Engineer: The target is a phospholipase A2 from Echinozoa, possibly one domain of it: MKMIILFLLVGSASFTSSLRARRSVIQFGQMIECVTPLSALTDYNGYGCWCGYGGTGTPLDGTDRCCKTHDECYNALKDSGTCSSWNQIYSESYSFSCYNCDTPSFAISCGSGTSCAVGLCQCDKTAAECFSGETFNSAYRNYNKNNC

The starting design is a 75-residue minibinder: MLFKSEEELVELMKEIIEKYGKDFLIIVFSPPGSKKNIIEFYKENGLEKLAEAFEKDPEEFVKEVKKAAKKYFNQ

Co-folded model of the target and the binder:
Amino acid sequence: MKMIILFLLVGSASFTSSLRARRSVIQFGQMIECVTPLSALTDYNGYGCWCGYGGTGTPLDGTDRCCKTHDECYNALKDSGTCSSWNQIYSESYSFSCYNCDTPSFAISCGSGTSCAVGLCQCDKTAAECFSGETFNSAYRNYNKNNC
Amino acid sequence: MLFKSEEELVELMKEIIEKYGKDFLIIVFSPPGSKKNIIEFYKENGLEKLAEAFEKDPEEFVKEVKKAAKKYFNQ
């Protein structure tokens, strides 16, 4: 059991994720947690009308618009044929580095790879940066999407 | 309830972990995107029970999955 909880909990960390995770959605979560103090799974997944499962209605706020744009970014990769299937989109691993995590000077850099991997990394980077610039409204956490 | 019981859902989650790994379980229960795209992903992976449950009631699906994941897998 590898417990990495004690990454020193330092406010300024940098890391490179290039590997073998095989799972782009996990890499997206790593970006989000570098550039915001929030959790991808417990804060953003299920936020508003568009974050996580979603896709209807007017986005509730700026954070929700980040998610709508992210969904559209993935759709563009699929529609153009840059990524060939939804399994590829949710699972293809890409290479990226994060710098100065948990500070205003954060940076995300996408590495090289297949056109699908590079495209996925850019979609995810844009969304993570979008989240860092928007207010998180706790009333929209785990929002009932039937109200969308 | 979309699954026969909470225990049925937990057993399905364990089967997914055994067959595909724990990282895949995270992807299966938290993919971003529309209902249509997520259902297509499930079908591409042969996860027909998930596709049916999600199509029937996505809000209840998410509630049942989050409850089971938190209770049994500390997610």

How does it sit?

Analyst: The structures and binding effects here are all computed, with nothing measured. The binder's helix 2 lies against target Arg23, Ile26 and Leu41, and the following loop meets target Gly52, Gly54 and Tyr90. Helix 3 covers target Trp86 and Asn87. Helices 3, 4 and 5 share target Tyr53, and helix 5 also reaches target Asn142, Asn144 and Lys145.

Engineer: How does F41E look for binding?

Analyst: Very poor, by prediction. Phe41, in helix 3, rests against target Trp86, Asn87 and Tyr90. With glutamate there is no reliable pose, probably because a charge suits this aromatic patch badly.

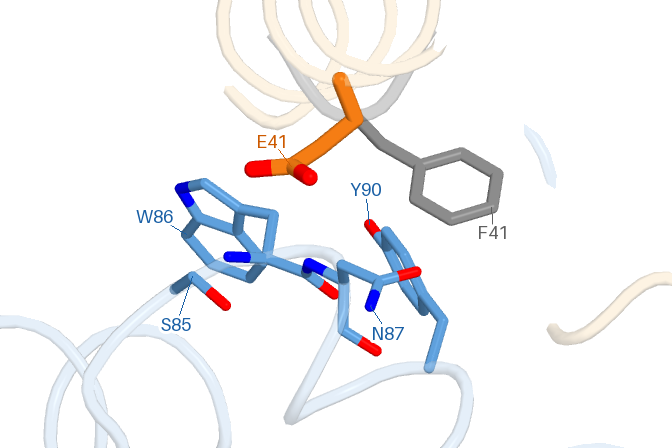
F41E by target Trp86, Asn87 and Tyr90, with the old side chain gray, the new one orange and the target blue. These views use one predicted model apiece and draw its polar contacts as dashes; some don't hold up in repeat predictions, and the text doesn't count them.

Engineer: Imagine the starting design with G33M/N37Y. How would affinity compare?

Analyst: Predicted affinity is far lower, with no dependable pose. Loop Gly33 makes backbone hydrogen bonds with target Gly52 and Gly54; Asn37, in helix 3, hydrogen-bonds to target Asn75 and touches Trp86. Either larger side chain could crowd its site.

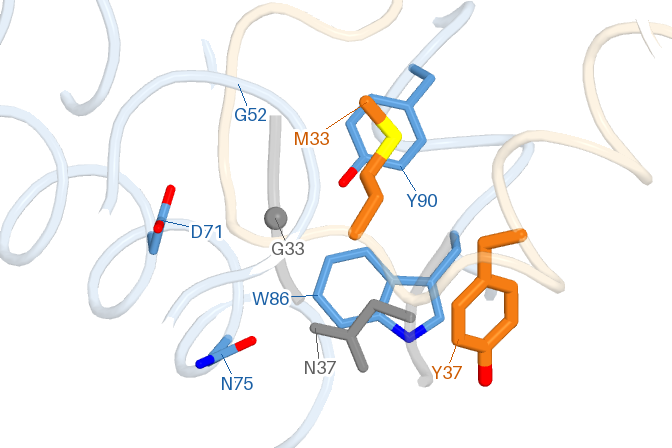
G33M/N37Y near target Gly52, Asn75 and Trp86.

Engineer: Does I17V/Y20R/K35I undermine what already works?

Analyst: No, predicted binding improves, and this becomes the incumbent. In helix 1, position 17 has no lasting contact either way, and Arg20 gives up tyrosine's faint touch on target Arg23. In helix 3, Lys35 only grazes target Gly54, whereas isoleucine lies against Tyr53. That nonpolar contact may help, but no replacement is isolated.

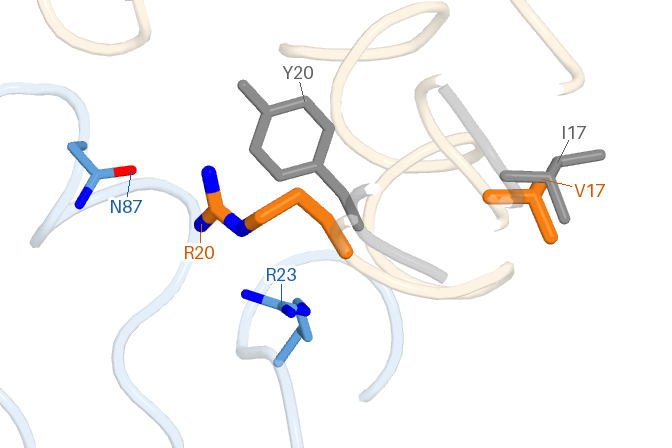
Y20R and I17V with target Arg23 and Asn87.

Engineer: How does I27V/I35M look on top of that?

Analyst: Promising: modelled binding improves, making this the incumbent. In helix 2, Val27 keeps isoleucine's contacts with target Arg23 and Tyr90 and adds Val25, while Met35 stays on target Tyr53. The smaller valine may seat better, though either replacement could be responsible.

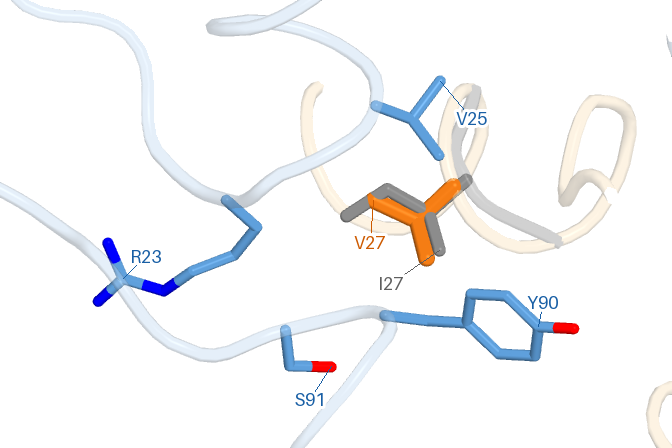
I27V among target Arg23, Val25 and Tyr90.

Engineer: Suppose the only difference from the incumbent is P58S.

Analyst: Expected affinity is much lower. Like proline, serine in helix 5 meets target Tyr53, but binder Met35 loses that ring and binder Glu59 stops packing against target Lys145. Proline's rigidity may hold this region in place.

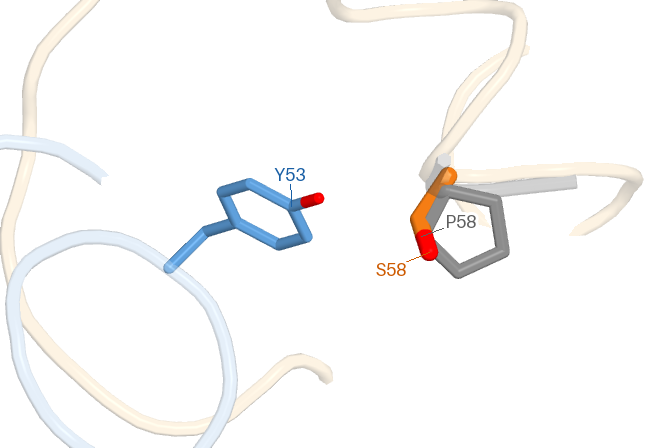
P58S beside target Tyr53.

Engineer: Does P31F/P32S/F41V undermine the incumbent?

Analyst: Yes, severely: the prediction finds no credible pose. Both loop prolines and Phe41 lie against target Tyr90, and Pro32 also touches Tyr74 and hydrogen-bonds to Tyr90 through its backbone. Reshaping three of that ring's partners together may be too disruptive.

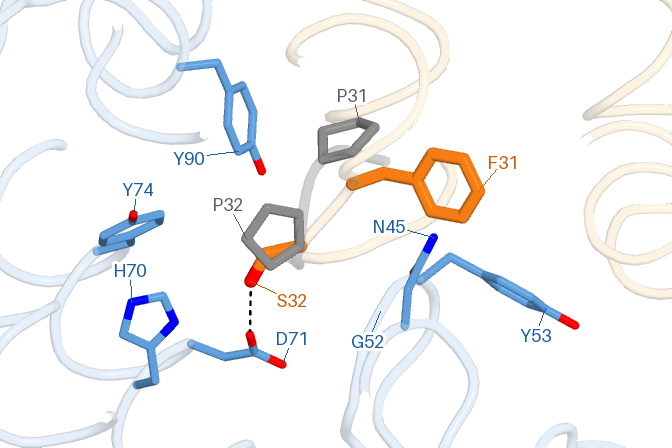
P31F and P32S near target Tyr74 and Tyr90.

Engineer: How does I26V/F29L/E59P look?

Analyst: Predicted binding deteriorates sharply. In helix 2, Val26 keeps target Ile26 but loses Leu41, while Leu29 gains a backbone hydrogen bond to target Asn45, which phenylalanine only brushes. In helix 5, Glu59 hydrogen-bonds to target Tyr53 and the Lys145 backbone; proline makes neither bond. Binder Glu40 and Glu44 also release target Trp86. These losses plausibly outweigh the gains.

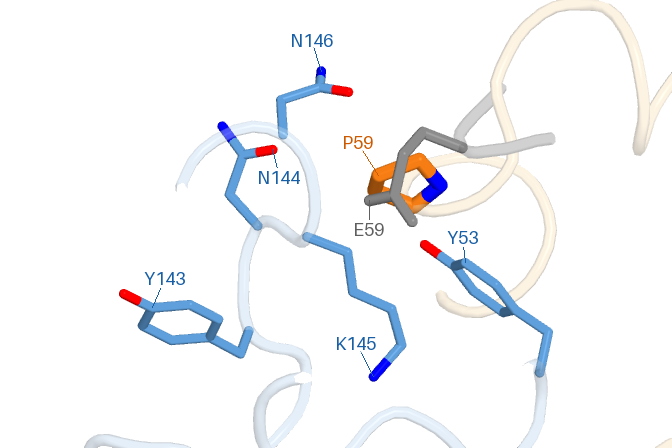
E59P near target Tyr53, Asn144 and Lys145.

Engineer: Picture the incumbent with D23I/P32F. How does it compare?

Analyst: Computed affinity is far lower, and the binder shifts. Asp23, in helix 2, touches target Arg22 and Ile26; isoleucine holds neither. Phe32 keeps the backbone bond to target Tyr90 but packs against Phe28 and Gly52 instead of Tyr74 and Tyr90. Its bulk may displace the loop.

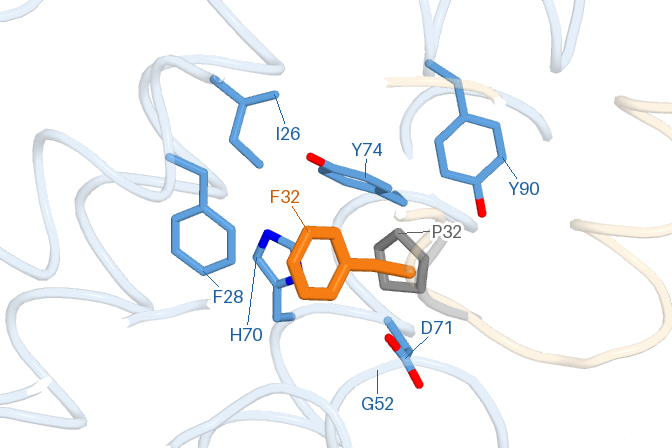
P32F among target Phe28, Gly52, Tyr74 and Tyr90.

Engineer: Does P32M alone undermine the incumbent?

Analyst: Yes, greatly, according to the prediction. Methionine keeps target Tyr74 and the backbone bond, and reaches Phe28 and His70. But binder positions 31 and 32 both stop packing against target Tyr90, and binder Met35 leaves target Tyr53. Proline's compact shape seems to matter more than reach.

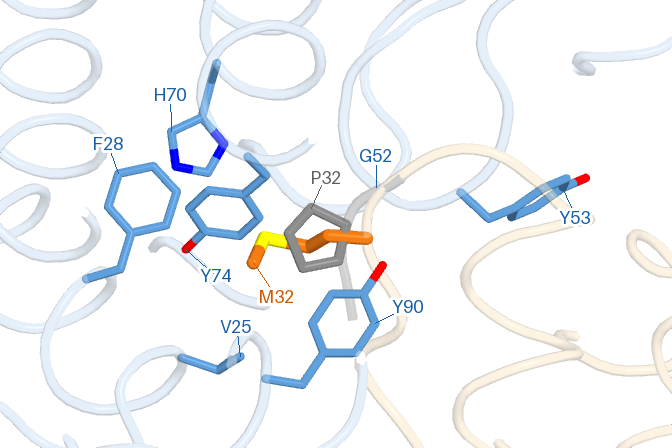
P32M among target Phe28, His70, Tyr74 and Tyr90.

Engineer: How does G33L/F41E look?

Analyst: Very poor, with no trustworthy pose predicted. Gly33's backbone pairing and Phe41's aromatic contacts are both at stake. F41E does this by itself, so the step says little about leucine.

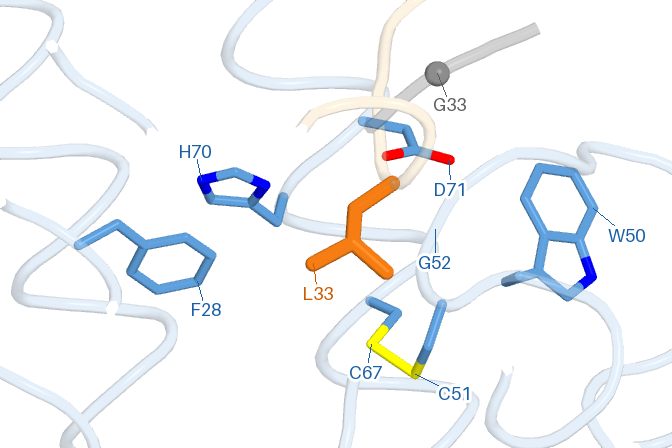
G33L near target Cys51, Gly52 and His70, overlaid on the earlier pose.

Engineer: Imagine a version with D23W/V27F/S34N.

Analyst: Predicted affinity is much lower, and no pose is convincing. Loop Ser34 scarcely meets target Gly54, but Asp23 sits against target Arg22 and Ile26, and Val27 against target Arg23, Val25 and Tyr90. Two large rings may overfill that face of helix 2.

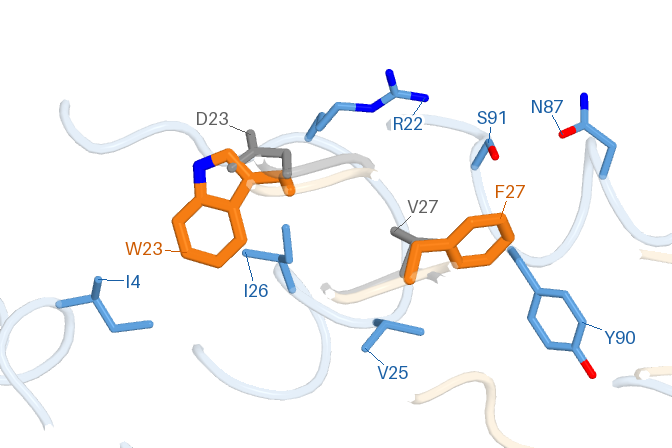
D23W and V27F near target Arg22, Val25, Ile26 and Tyr90, overlaid on the earlier pose.

Engineer: Does E44L/N45A/K66Q undermine the incumbent?

Analyst: Yes, modelled binding falls steeply and the pose moves. In helix 3, Glu44 hydrogen-bonds to the backbone of target Trp86 and Asn87, and Asn45 to Asn87. Leucine merely touches Asn87, and alanine loses contact. In helix 5, Gln66 keeps lysine's bond to target Asn142 and adds bonds to the target backbone at Leu41 and Asn45. These apparently cannot replace helix 3's polar anchors.

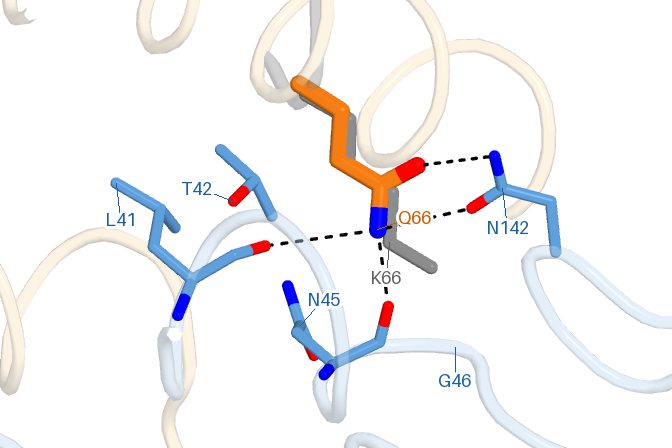
K66Q near target Leu41, Asn45 and Asn142, with the old binder overlaid on the new pose.

Engineer: How does D23R/E40W look?

Analyst: Predicted binding is far worse, without a reliable pose. Arginine replaces an acid beside target Arg22, inviting repulsion. Tryptophan may crowd target Trp86, where Glu40 of helix 3 rests. Their effects can't be separated.

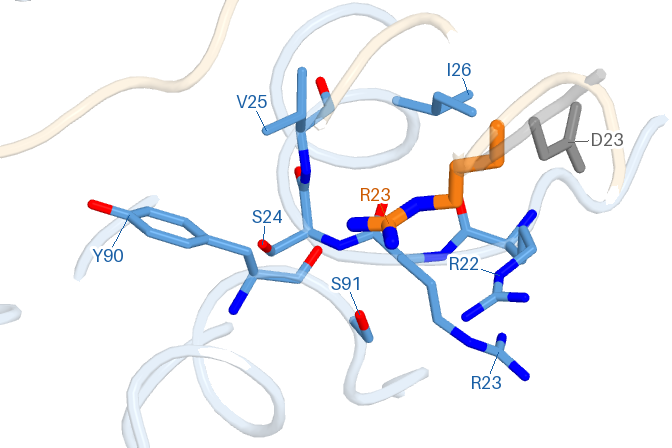
D23R near target Arg22, Arg23 and Ile26, overlaid on the earlier pose.

Engineer: Suppose the incumbent carries S30A/M35F/E44D.

Analyst: Expected affinity drops a long way, with no settled pose. Ser30, in helix 2, only skims target Val25, Leu41 and Asn45. Phenylalanine may fit against target Tyr53 less well than methionine, and aspartate may be too short for Glu44's bonds to the target backbone.

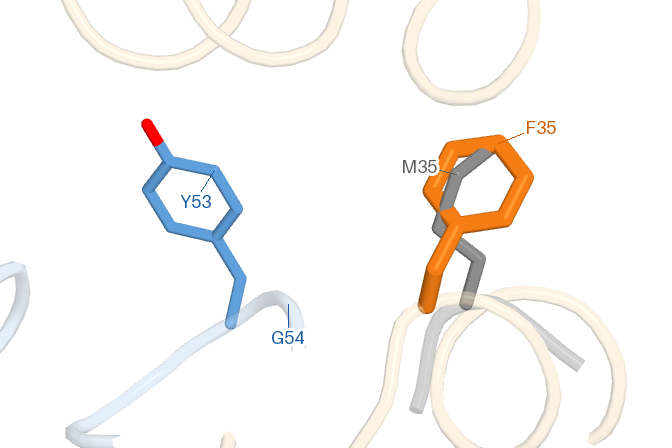
M35F beside target Tyr53 and Gly54.

Engineer: Does N37W undermine the incumbent?

Analyst: Yes, badly: no dependable pose is predicted. Asparagine bonds to target Asn75 while lying against Trp86. Together with the earlier tyrosine variant, this suggests the site lacks room for a ring.

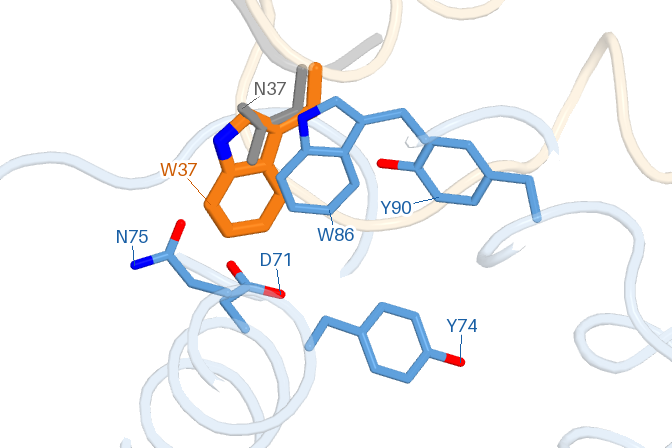
N37W near target Tyr74, Asn75 and Trp86.

Engineer: How does E59K look?

Analyst: Computed binding deteriorates greatly. Lysine loses glutamate's bonds to target Tyr53 and Lys145 and just grazes the area, while binder Lys66 loses target Asn142. An acid probably suits the neighbourhood of Lys145, which fits the proline variant too.

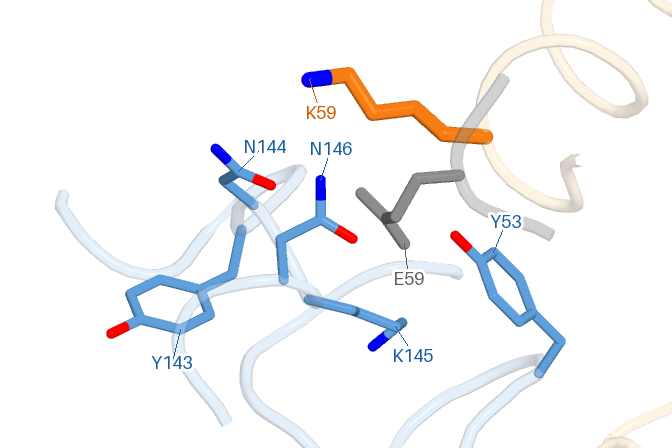
E59K near target Tyr53, Asn144 and Lys145.

Engineer: Picture the incumbent with F29L/E40Y.

Analyst: Predicted affinity is far lower. Leu29 lacks phenylalanine's light touch on target Asn45, and Tyr40 lacks glutamate's contact with target Trp86. Those modest losses don't fully explain the drop.

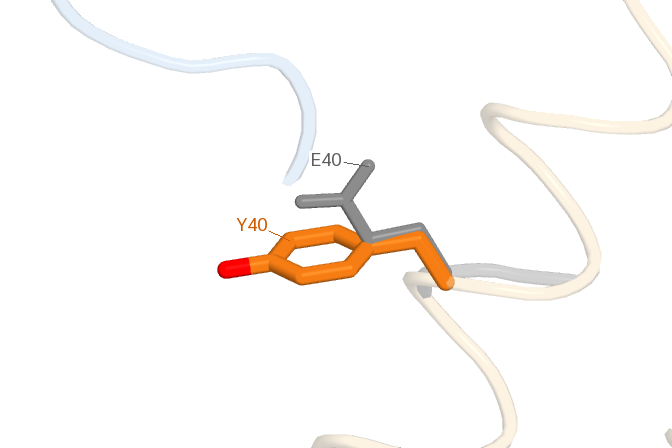
E40Y, with the old binder overlaid on the new pose and no target residue close enough to draw.

Engineer: Does D23Q/S34H undermine the incumbent?

Analyst: Yes, modelled binding is weaker, though not drastically. Gln23 keeps target Ile26 but loses Arg22. His34 brushes target Gly55 and Asp71 as well as Gly54, and binder Pro32 gains target His70. Removing the negative charge beside Arg22 may be the cost, though position 23 never changes alone.

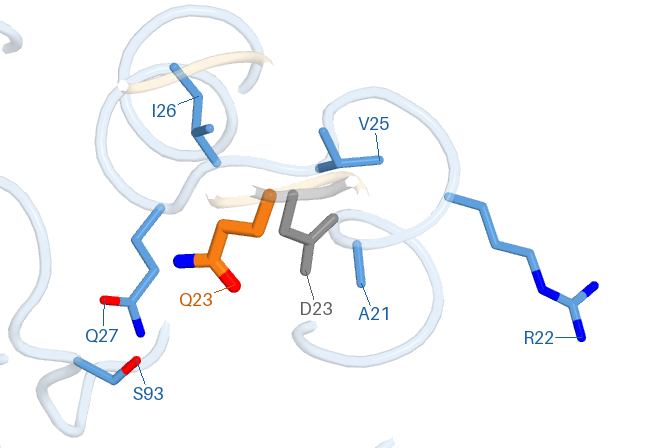
D23Q near target Arg22 and Ile26.

Engineer: How does P31A look?

Analyst: Promising: predicted binding improves, and it becomes the incumbent. Alanine keeps proline's contact with target Tyr90. Binder Val27 gains target Ile26 and binder Pro32 gains target Gly52, although binder Glu44 loses its bond to target Trp86. A smaller, less constrained residue may let the loop settle closer.

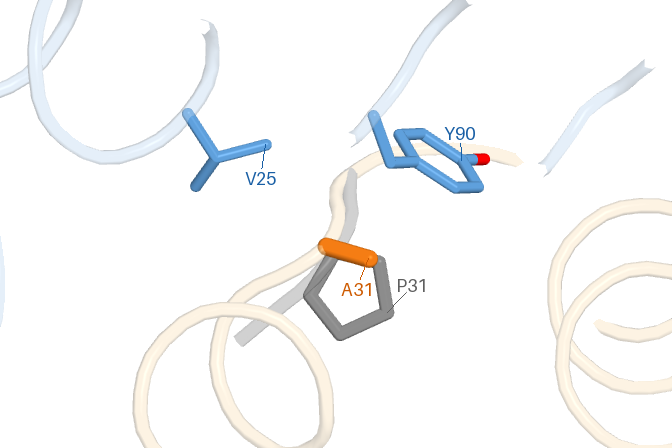
P31A beside target Val25 and Tyr90.

Engineer: Which design is best overall?

Analyst: The one carrying I17V/Y20R/I27V/P31A/K35M, predicted to bind far better than the start, with a confidently modelled interface: MLFKSEEELVELMKEIVEKRGKDFLIVVFSAPGSMKNIIEFYKENGLEKLAEAFEKDPEEFVKEVKKAAKKYFNQ

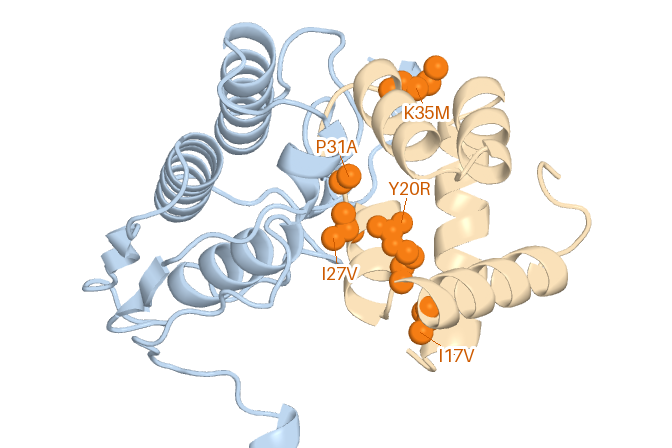
The final complex, target pale blue and binder pale orange, with side chains that differ from the start as orange spheres.

Engineer: What does this target want from a binder?

Analyst: The predictions favor close packing around its aromatic residues. Target Tyr90 takes binder Val27, Ala31, Pro32 and Phe41: compact side chains plus one aromatic ring. Binder Gly33 pairs with the target backbone. Target Tyr53 takes nonpolar Ile38, Phe54, Pro58 and Val62 from the binder. Met35 arrives in an improving step, but its Tyr53 contact doesn't persist in the final model.

Polar binder residues secure the edges. Asp23 forms a salt bridge with target Arg22, Asn37 bonds to target Asn75, Glu44 and Asn45 to target Asn87, Glu59 to target Tyr53 and Lys145, and Lys66 to target Asn142. Binder Arg20 lies near target Arg23's like charge, so it is no clear asset.

The clearest things to avoid, from single replacements, are glutamate at binder position 41, lysine at 59, tryptophan at 37, methionine at 32 and serine at 58. Combined steps also argue, less firmly, against bulk at 27, 33 and 40, and against losing the acid at 23.